User: The target is F0F1 ATP synthase subunit epsilon from Caulobacteraceae.

Target sequence: MRLLITTPGAIVADHADITAVRAEDETGEFGVLPHHADLVTALSVSVVGWRHQDGRQGYCAVRGGLLTVSDGCEVAVATREAILGDDLGRLETVVKGRLTSEAEEERQARARAEHLRVQAIRQMIGFLRPQASSGGRDRP

Starting minibinder: NNMSREELEEILEEMKKEAKELGVESFYSKLKKLILKIFDEDPDEAQIQLEGLRIMLERARRKKAQ

This is the structural model for those sequences.
Amino acid sequence: MRLLITTPGAIVADHADITAVRAEDETGEFGVLPHHADLVTALSVSVVGWRHQDGRQGYCAVRGGLLTVSDGCEVAVATREAILGDDLGRLETVVKGRLTSEAEEERQARARAEHLRVQAIRQMIGFLRPQASSGGRDRP
Amino acid sequence: NNMSREELEEILEEMKKEAKELGVESFYSKLKKLILKIFDEDPDEAQIQLEGLRIMLERARRKKAQ
Repeated sequence: MRLLITTPGAIVADHADITAVRAEDETGEFGVLPHHADLVTALSVSVVGWRHQDGRQGYCAVRGGLLTVSDGCEVAVATREAILGDDLGRLETVVKGRLTSEAEEERQARARAEHLRVQAIRQMIGFLRPQASSGGRDRP
Repeated sequence: NNMSREELEEILEEMKKEAKELGVESFYSKLKKLILKIFDEDPDEAQIQLEGLRIMLERARRKKAQ
């Protein structure tokens, strides 16, 4: 399974030997294993964790963003800010606190565009679901 | 990062060609309009959604190749 983590203008992590990913959205923490169904969701200000095939673990603090799962094997994270680390406890307590503080101004900007963001996510969710009957596409 | 609106529109035009080849131009058109409106309020969020669009087109390409 591949994990790609990006910010505007940069690739932060690109791993092809991943066996599990853990992330958090508004409903709580969730896991992604190989053969997971296609998914699009909005990430919280949280820590994304993953396991390599050799058992090593990696972590990345993210400031919101978009997580996608494609073809049961491609996990992509696009976020405003990403901080890599190998110590989950330290990353959660120090760096996540900093990301939450810095996100307030950007949260206000997202609030102004919240309805548009929701519509964009709904378009992508609808695109993942094949339309077996009439209709064909999600509405705006 | 400081993507300009012109840079965003240029990337979207390149994606339009791929969307036409994949037969998903209606989905592309709807998401493009939303991304441009988001850019007026929150450019960083627009870039996140643009990455989402890129991923959806890549997925469609892989499915067509199957």

All structures and binding outcomes here are computed predictions, not laboratory measurements.

The first round makes the substitution R54G, where the binder's arginine has no steady target contact. What happens?

Model: It scores far below the starting sequence, and no reliable complex is predicted. Glycine probably destabilizes binder helix 3.

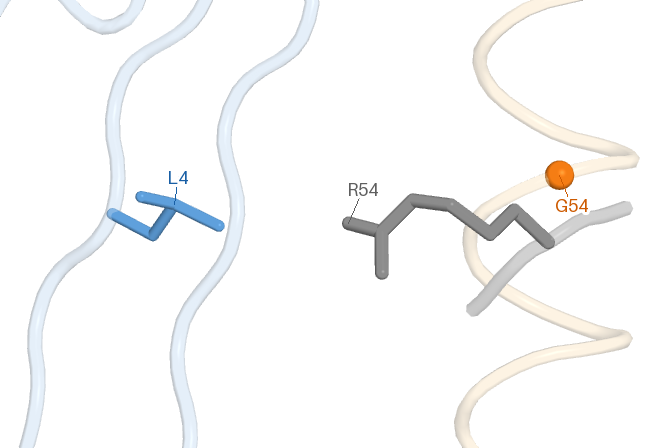
R54G near target L4, with the old side chain gray, the new residue orange and the target blue. Throughout, dashed lines are the polar contacts of just the one model drawn; some don't hold up in repeat predictions, and the text doesn't count them.

User: Binder E45, in helix 3, forms a salt bridge with target R80 and touches R117. What about E45Y?

Model: It is predicted to diminish binding. Tyrosine still meets target R117, but the salt bridge disappears, which likely explains the loss. Binder M56 also loses contact with target M124.

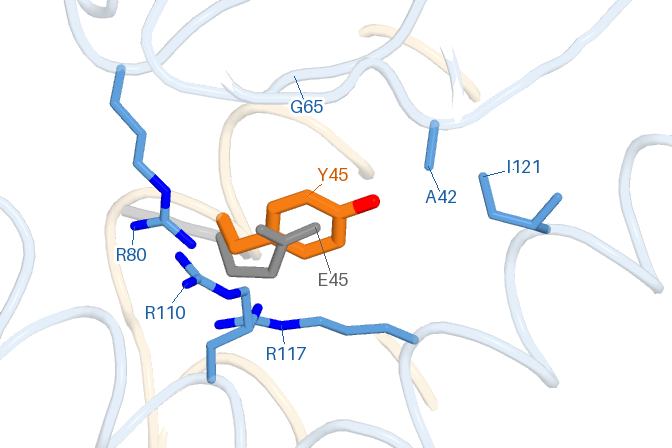
E45Y with target R80, R110 and R117.

User: In helix 3, binder R59 pairs with target D38 and touches L128, while binder R62 pairs with target D71. How does R59K/R62E fare?

Model: It scores below the parent sequence. Lysine bridges target D38 and D71 and retains L128, but the new glutamate sits near target D71 and E74. Repulsion is plausible, though neither substitution is tested alone.

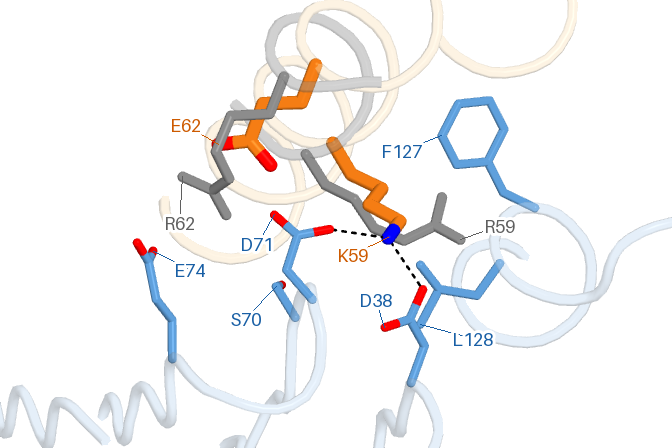
R59K/R62E with target D38, D71, E74 and L128.

User: K16R/L34G changes a helix 1 lysine without steady target contact and a helix 2 leucine resting on target Q119 and A120. The result?

Model: A large predicted loss, with no dependable binding arrangement. Glycine removes packing and may loosen the helix, although K16R could contribute.

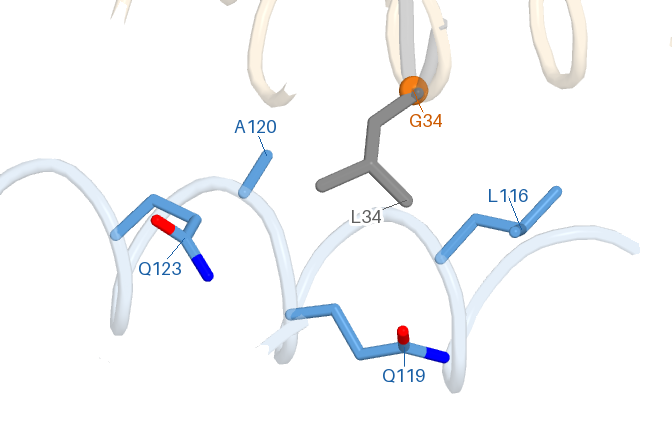
L34G overlaid on the parent pose, near target Q119 and A120.

User: Binder F27, in helix 2, lies against target Q123, M124 and F127. What does F27W/R62Y do, given that it also replaces the arginine paired with target D71?

Model: It is expected to reduce affinity sharply. Tryptophan touches target Q123 and F127 and hydrogen-bonds to the Q123 backbone, but leaves M124. Tyrosine meets target D71 without a salt bridge. Either loss could outweigh the added hydrogen bond.

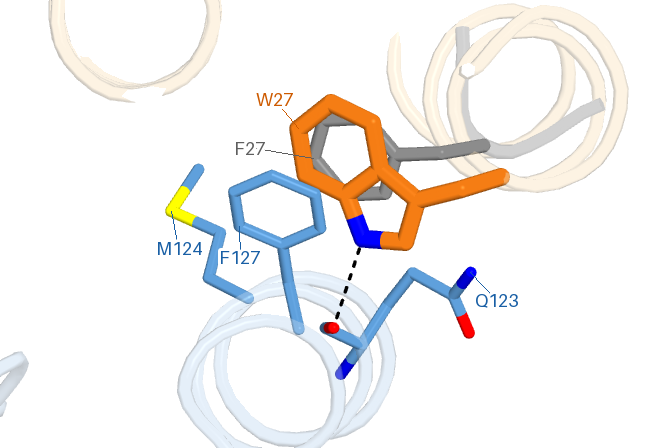
F27W with target Q123, M124 and F127.

User: And E45V, at the glutamate contacting target R80 and R117?

Model: It is predicted to be severely damaging, and the binder's placement becomes uncertain. Like tyrosine, valine cannot pair with target R80, and its poor helix propensity may add to the cost.

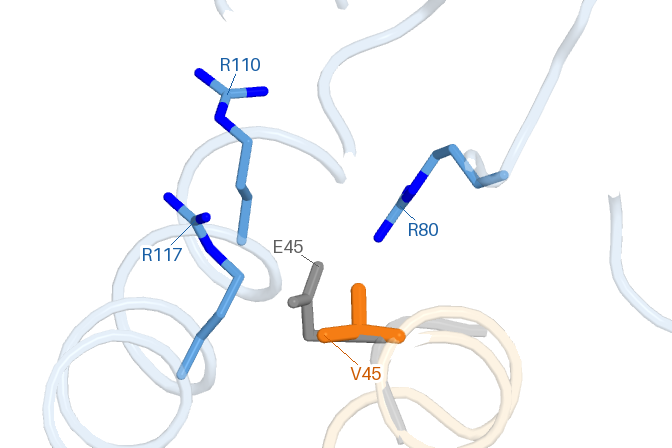
E45V with target R80, R110 and R117.

User: Binder D42, in a loop, pairs with target R80 and touches A109. How does D42E compare?

Model: It scores below the parent sequence. Glutamate keeps the salt bridge and meets target R110 and A113 instead of A109, while binder I48 gains target P8. These contacts do not explain the decline.

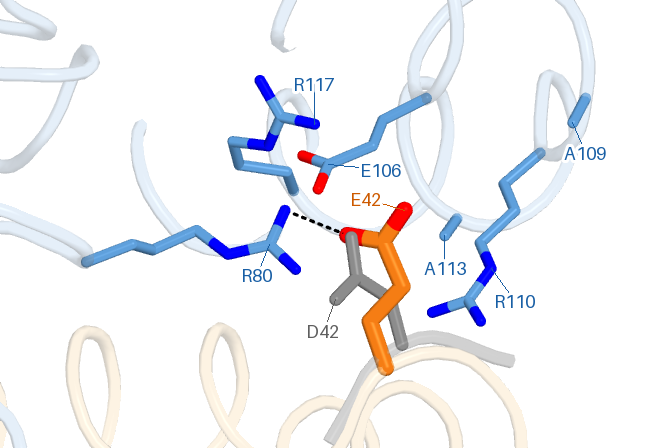
D42E with target R80, A109, R110 and A113.

User: Binder L31, in helix 2, touches target A120 and M124. What follows from L31M?

Model: A predicted gain, so M31 enters the parent sequence. Methionine keeps both contacts and adds target Q123, while binder D42 gains target R110. The longer, flexible side chain probably follows the target helix more closely.

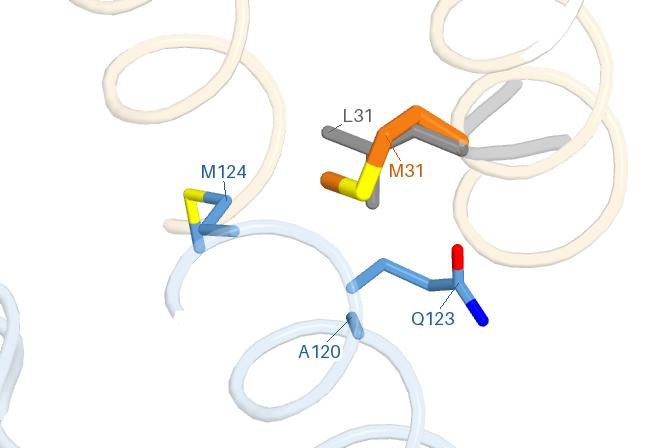
L31M with target A120, Q123 and M124.

User: Further along helix 2, binder I38 rests on target L116. What about I38M?

Model: It is expected to reduce affinity. Methionine still touches only target L116. Elsewhere, binder I48 gains target L66 and binder M56 loses target V40, suggesting shifted packing without revealing a clear cause.

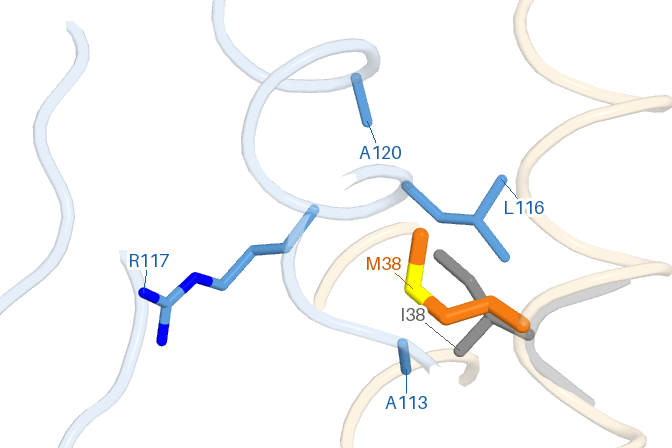
I38M with target A113, L116 and R117.

User: R54L/R59F replaces one arginine lacking steady target contact and another contacting target D38 and L128. How does it score?

Model: Far below the parent sequence, with no convincing complex. Phenylalanine cannot form the salt bridge to target D38, a possible cause. However, both variants replacing binder R54 fare badly, so that arginine may matter too.

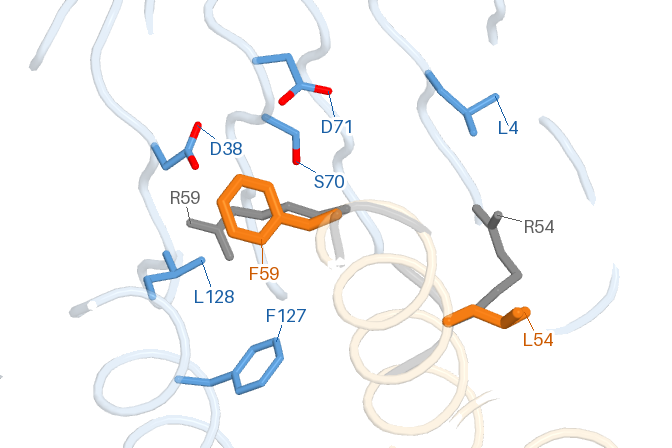
R54L/R59F overlaid on the parent pose, with target L4, D38 and L128.

User: What does I38L do at the isoleucine touching target L116?

Model: It is predicted to boost binding, and L38 joins M31 in the parent sequence. Leucine reaches target A113 as well as L116, and binder E41 gains packing against target R112. Leucine's branching probably fits this spot better than isoleucine's shape or unbranched methionine.

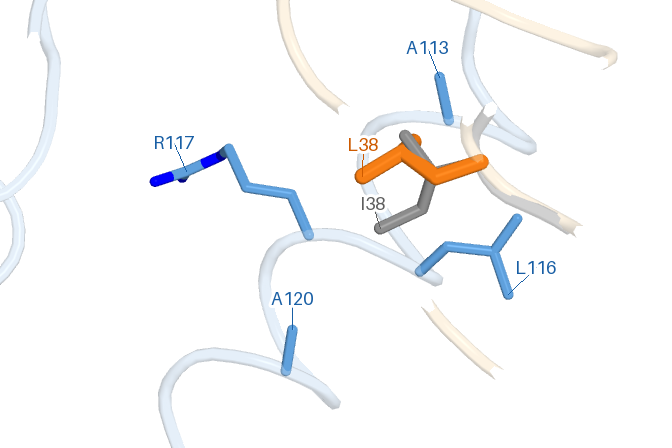
I38L with target A113, L116 and R117.

User: Binder I48, in helix 3, lies across target strand residues A78, T79 and R80. What happens with I48E?

Model: It brings a large predicted loss, and the binder cannot be placed reliably. Despite nearby target R80, this site probably needs nonpolar packing, and burying a charge is costly.

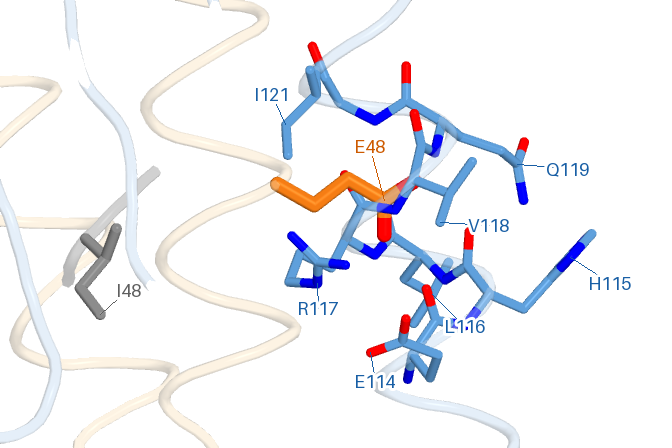
I48E overlaid on the parent pose, with target residues E114 through I121.

User: Its neighbor Q47 touches P8 in a target loop. And Q47M?

Model: That substitution is predicted to diminish binding. Methionine touches the same proline, so the contacts offer no explanation.

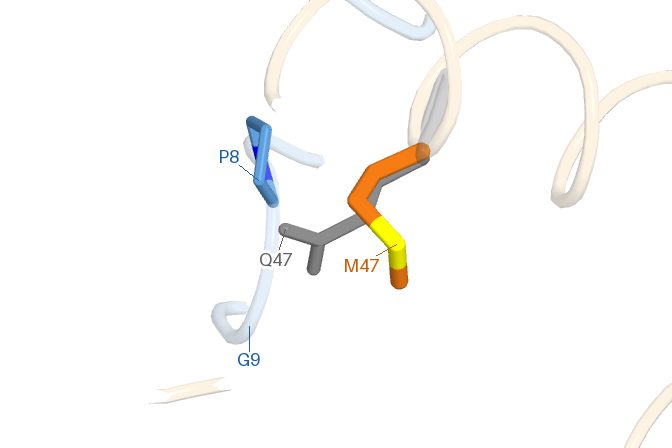
Q47M with target P8 and G9.

User: Binder L38 meets target A113 and L116, and binder E51, in helix 3, meets target A78. How does L38Y/E51K fare?

Model: It is predicted to be highly damaging, leaving no trustworthy bound structure. Tyrosine may be too bulky, or the charge reversal may be unfavorable; the pair cannot separate these possibilities.

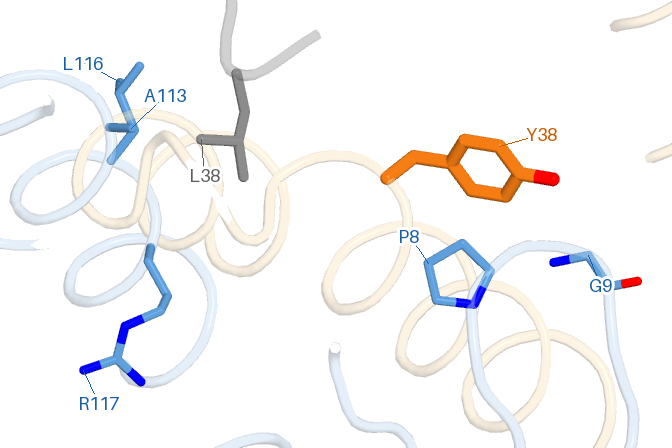
L38Y overlaid on the parent pose, with target A113, L116 and R117.

User: What about L38R alone, at that same contact with target A113 and L116?

Model: It scores far below the parent sequence, and no clear binding mode emerges. A long, charged side chain probably fits poorly where leucine sits, especially near positively charged target R117.

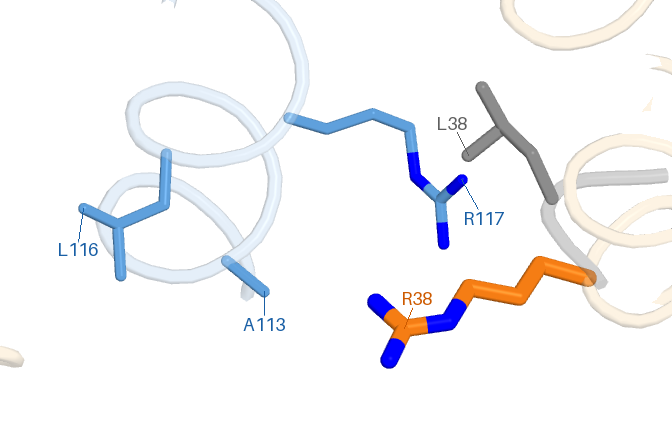
L38R with target A113, L116 and R117.

User: In helix 2, binder L34 touches target Q119 and A120, and binder E41 touches target R112 and A113. What does L34P/E41Q do?

Model: It is expected to reduce affinity. The binder sits differently, and neither new residue holds a steady target contact. Proline may distort the helix, while glutamine gives up the charge that complements target R112.

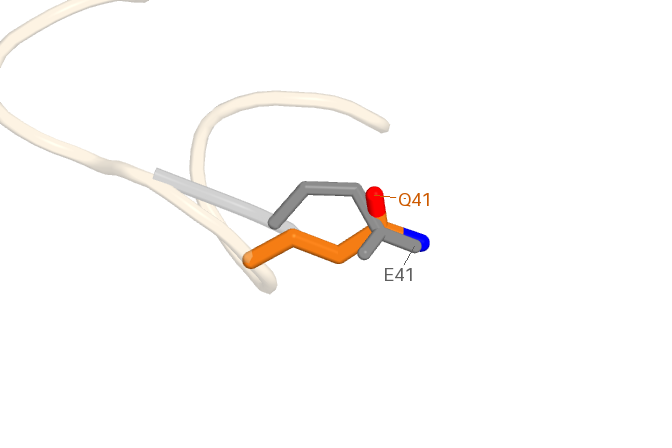
E41Q, with the parent binder overlaid on the new pose and no target residue close enough to draw.

User: Binder K30, in helix 2, touches target Q123, and binder Q49, in helix 3, touches target A120. What does K30P/Q49M do?

Model: It is expected to enhance affinity, and both substitutions enter the parent sequence. Proline keeps the target Q123 contact, while methionine reaches target L66, R117, A120 and I121. Nonpolar packing between the target's strand and helix is a plausible reason, but neither substitution is isolated.

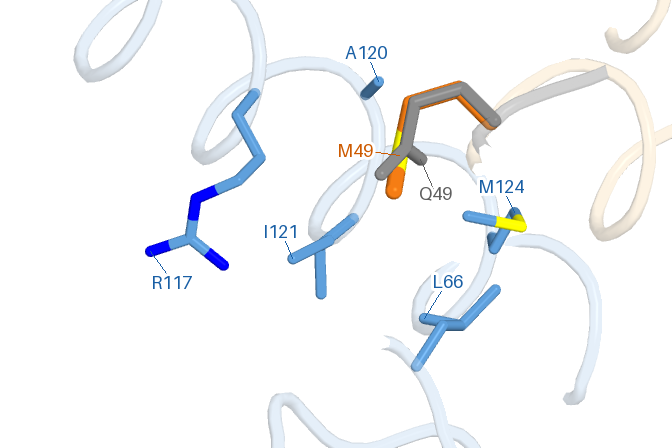
Q49M with target L66, R117, A120 and I121.

User: Binder F27 touches target Q123, M124 and F127, and binder D42 now pairs with target R80 and R110. How does F27Y/D42V compare?

Model: It scores far below the parent sequence. Tyrosine keeps the ring's contacts, while valine touches target A109 and R110 without salt bridges. Among other shifts, binder D44 pairs with target R80 and binder L38 loses target A113. Removing the loop's charge may be responsible, though tyrosine could contribute.

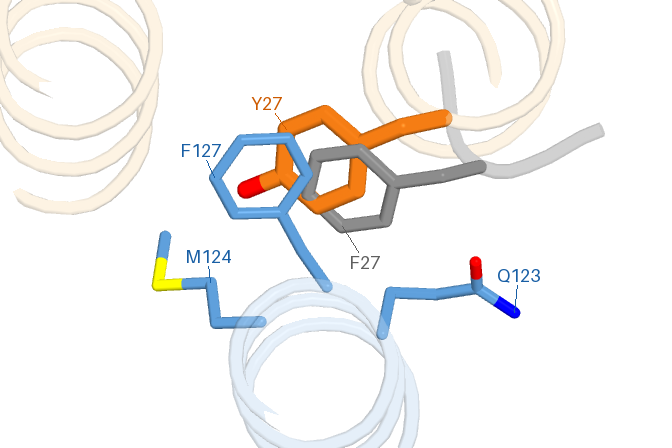
F27Y with target Q123, M124 and F127.

User: Which design is best overall?

Model: The one carrying K30P/L31M/I38L/Q49M, which scores far above the start and has a confidently predicted interface.

Its sequence: NNMSREELEEILEEMKKEAKELGVESFYSPMKKLILKLFDEDPDEAQIMLEGLRIMLERARRKKAQ

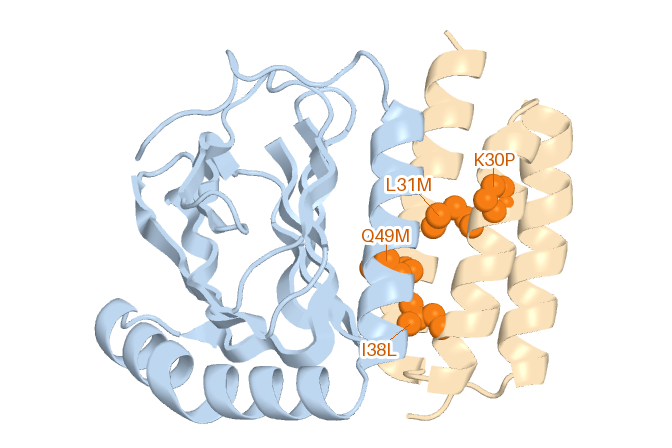
The final complex, with the target pale blue, the binder pale orange and the substituted side chains as orange spheres.

User: What does this target want from a binder?

Model: The predictions favor well-fitted nonpolar side chains along the target helix from A113 to L128, supplied by binder F27, M31, L34 and L38. Shape matters: methionine scores above leucine at position 31, but leucine leads at 38. Binder I48 covers the target strand around A78, while binder M49 and M56 each touch both strand and helix.

Around this core, they favor complementary charges: acidic binder E41, D42 and E45 facing target R112, R110 and R80, and basic binder R59 and R62 facing target D38 and D71.

They disfavor arginine at binder position 38, glutamate at 42 or 48, methionine at 47, glycine at 54 and losing the acid at 45. Paired substitutions also suggest, less certainly, avoiding larger rings at 27, helix breakers at 34, tyrosine at 38 and removal of the other salt bridges.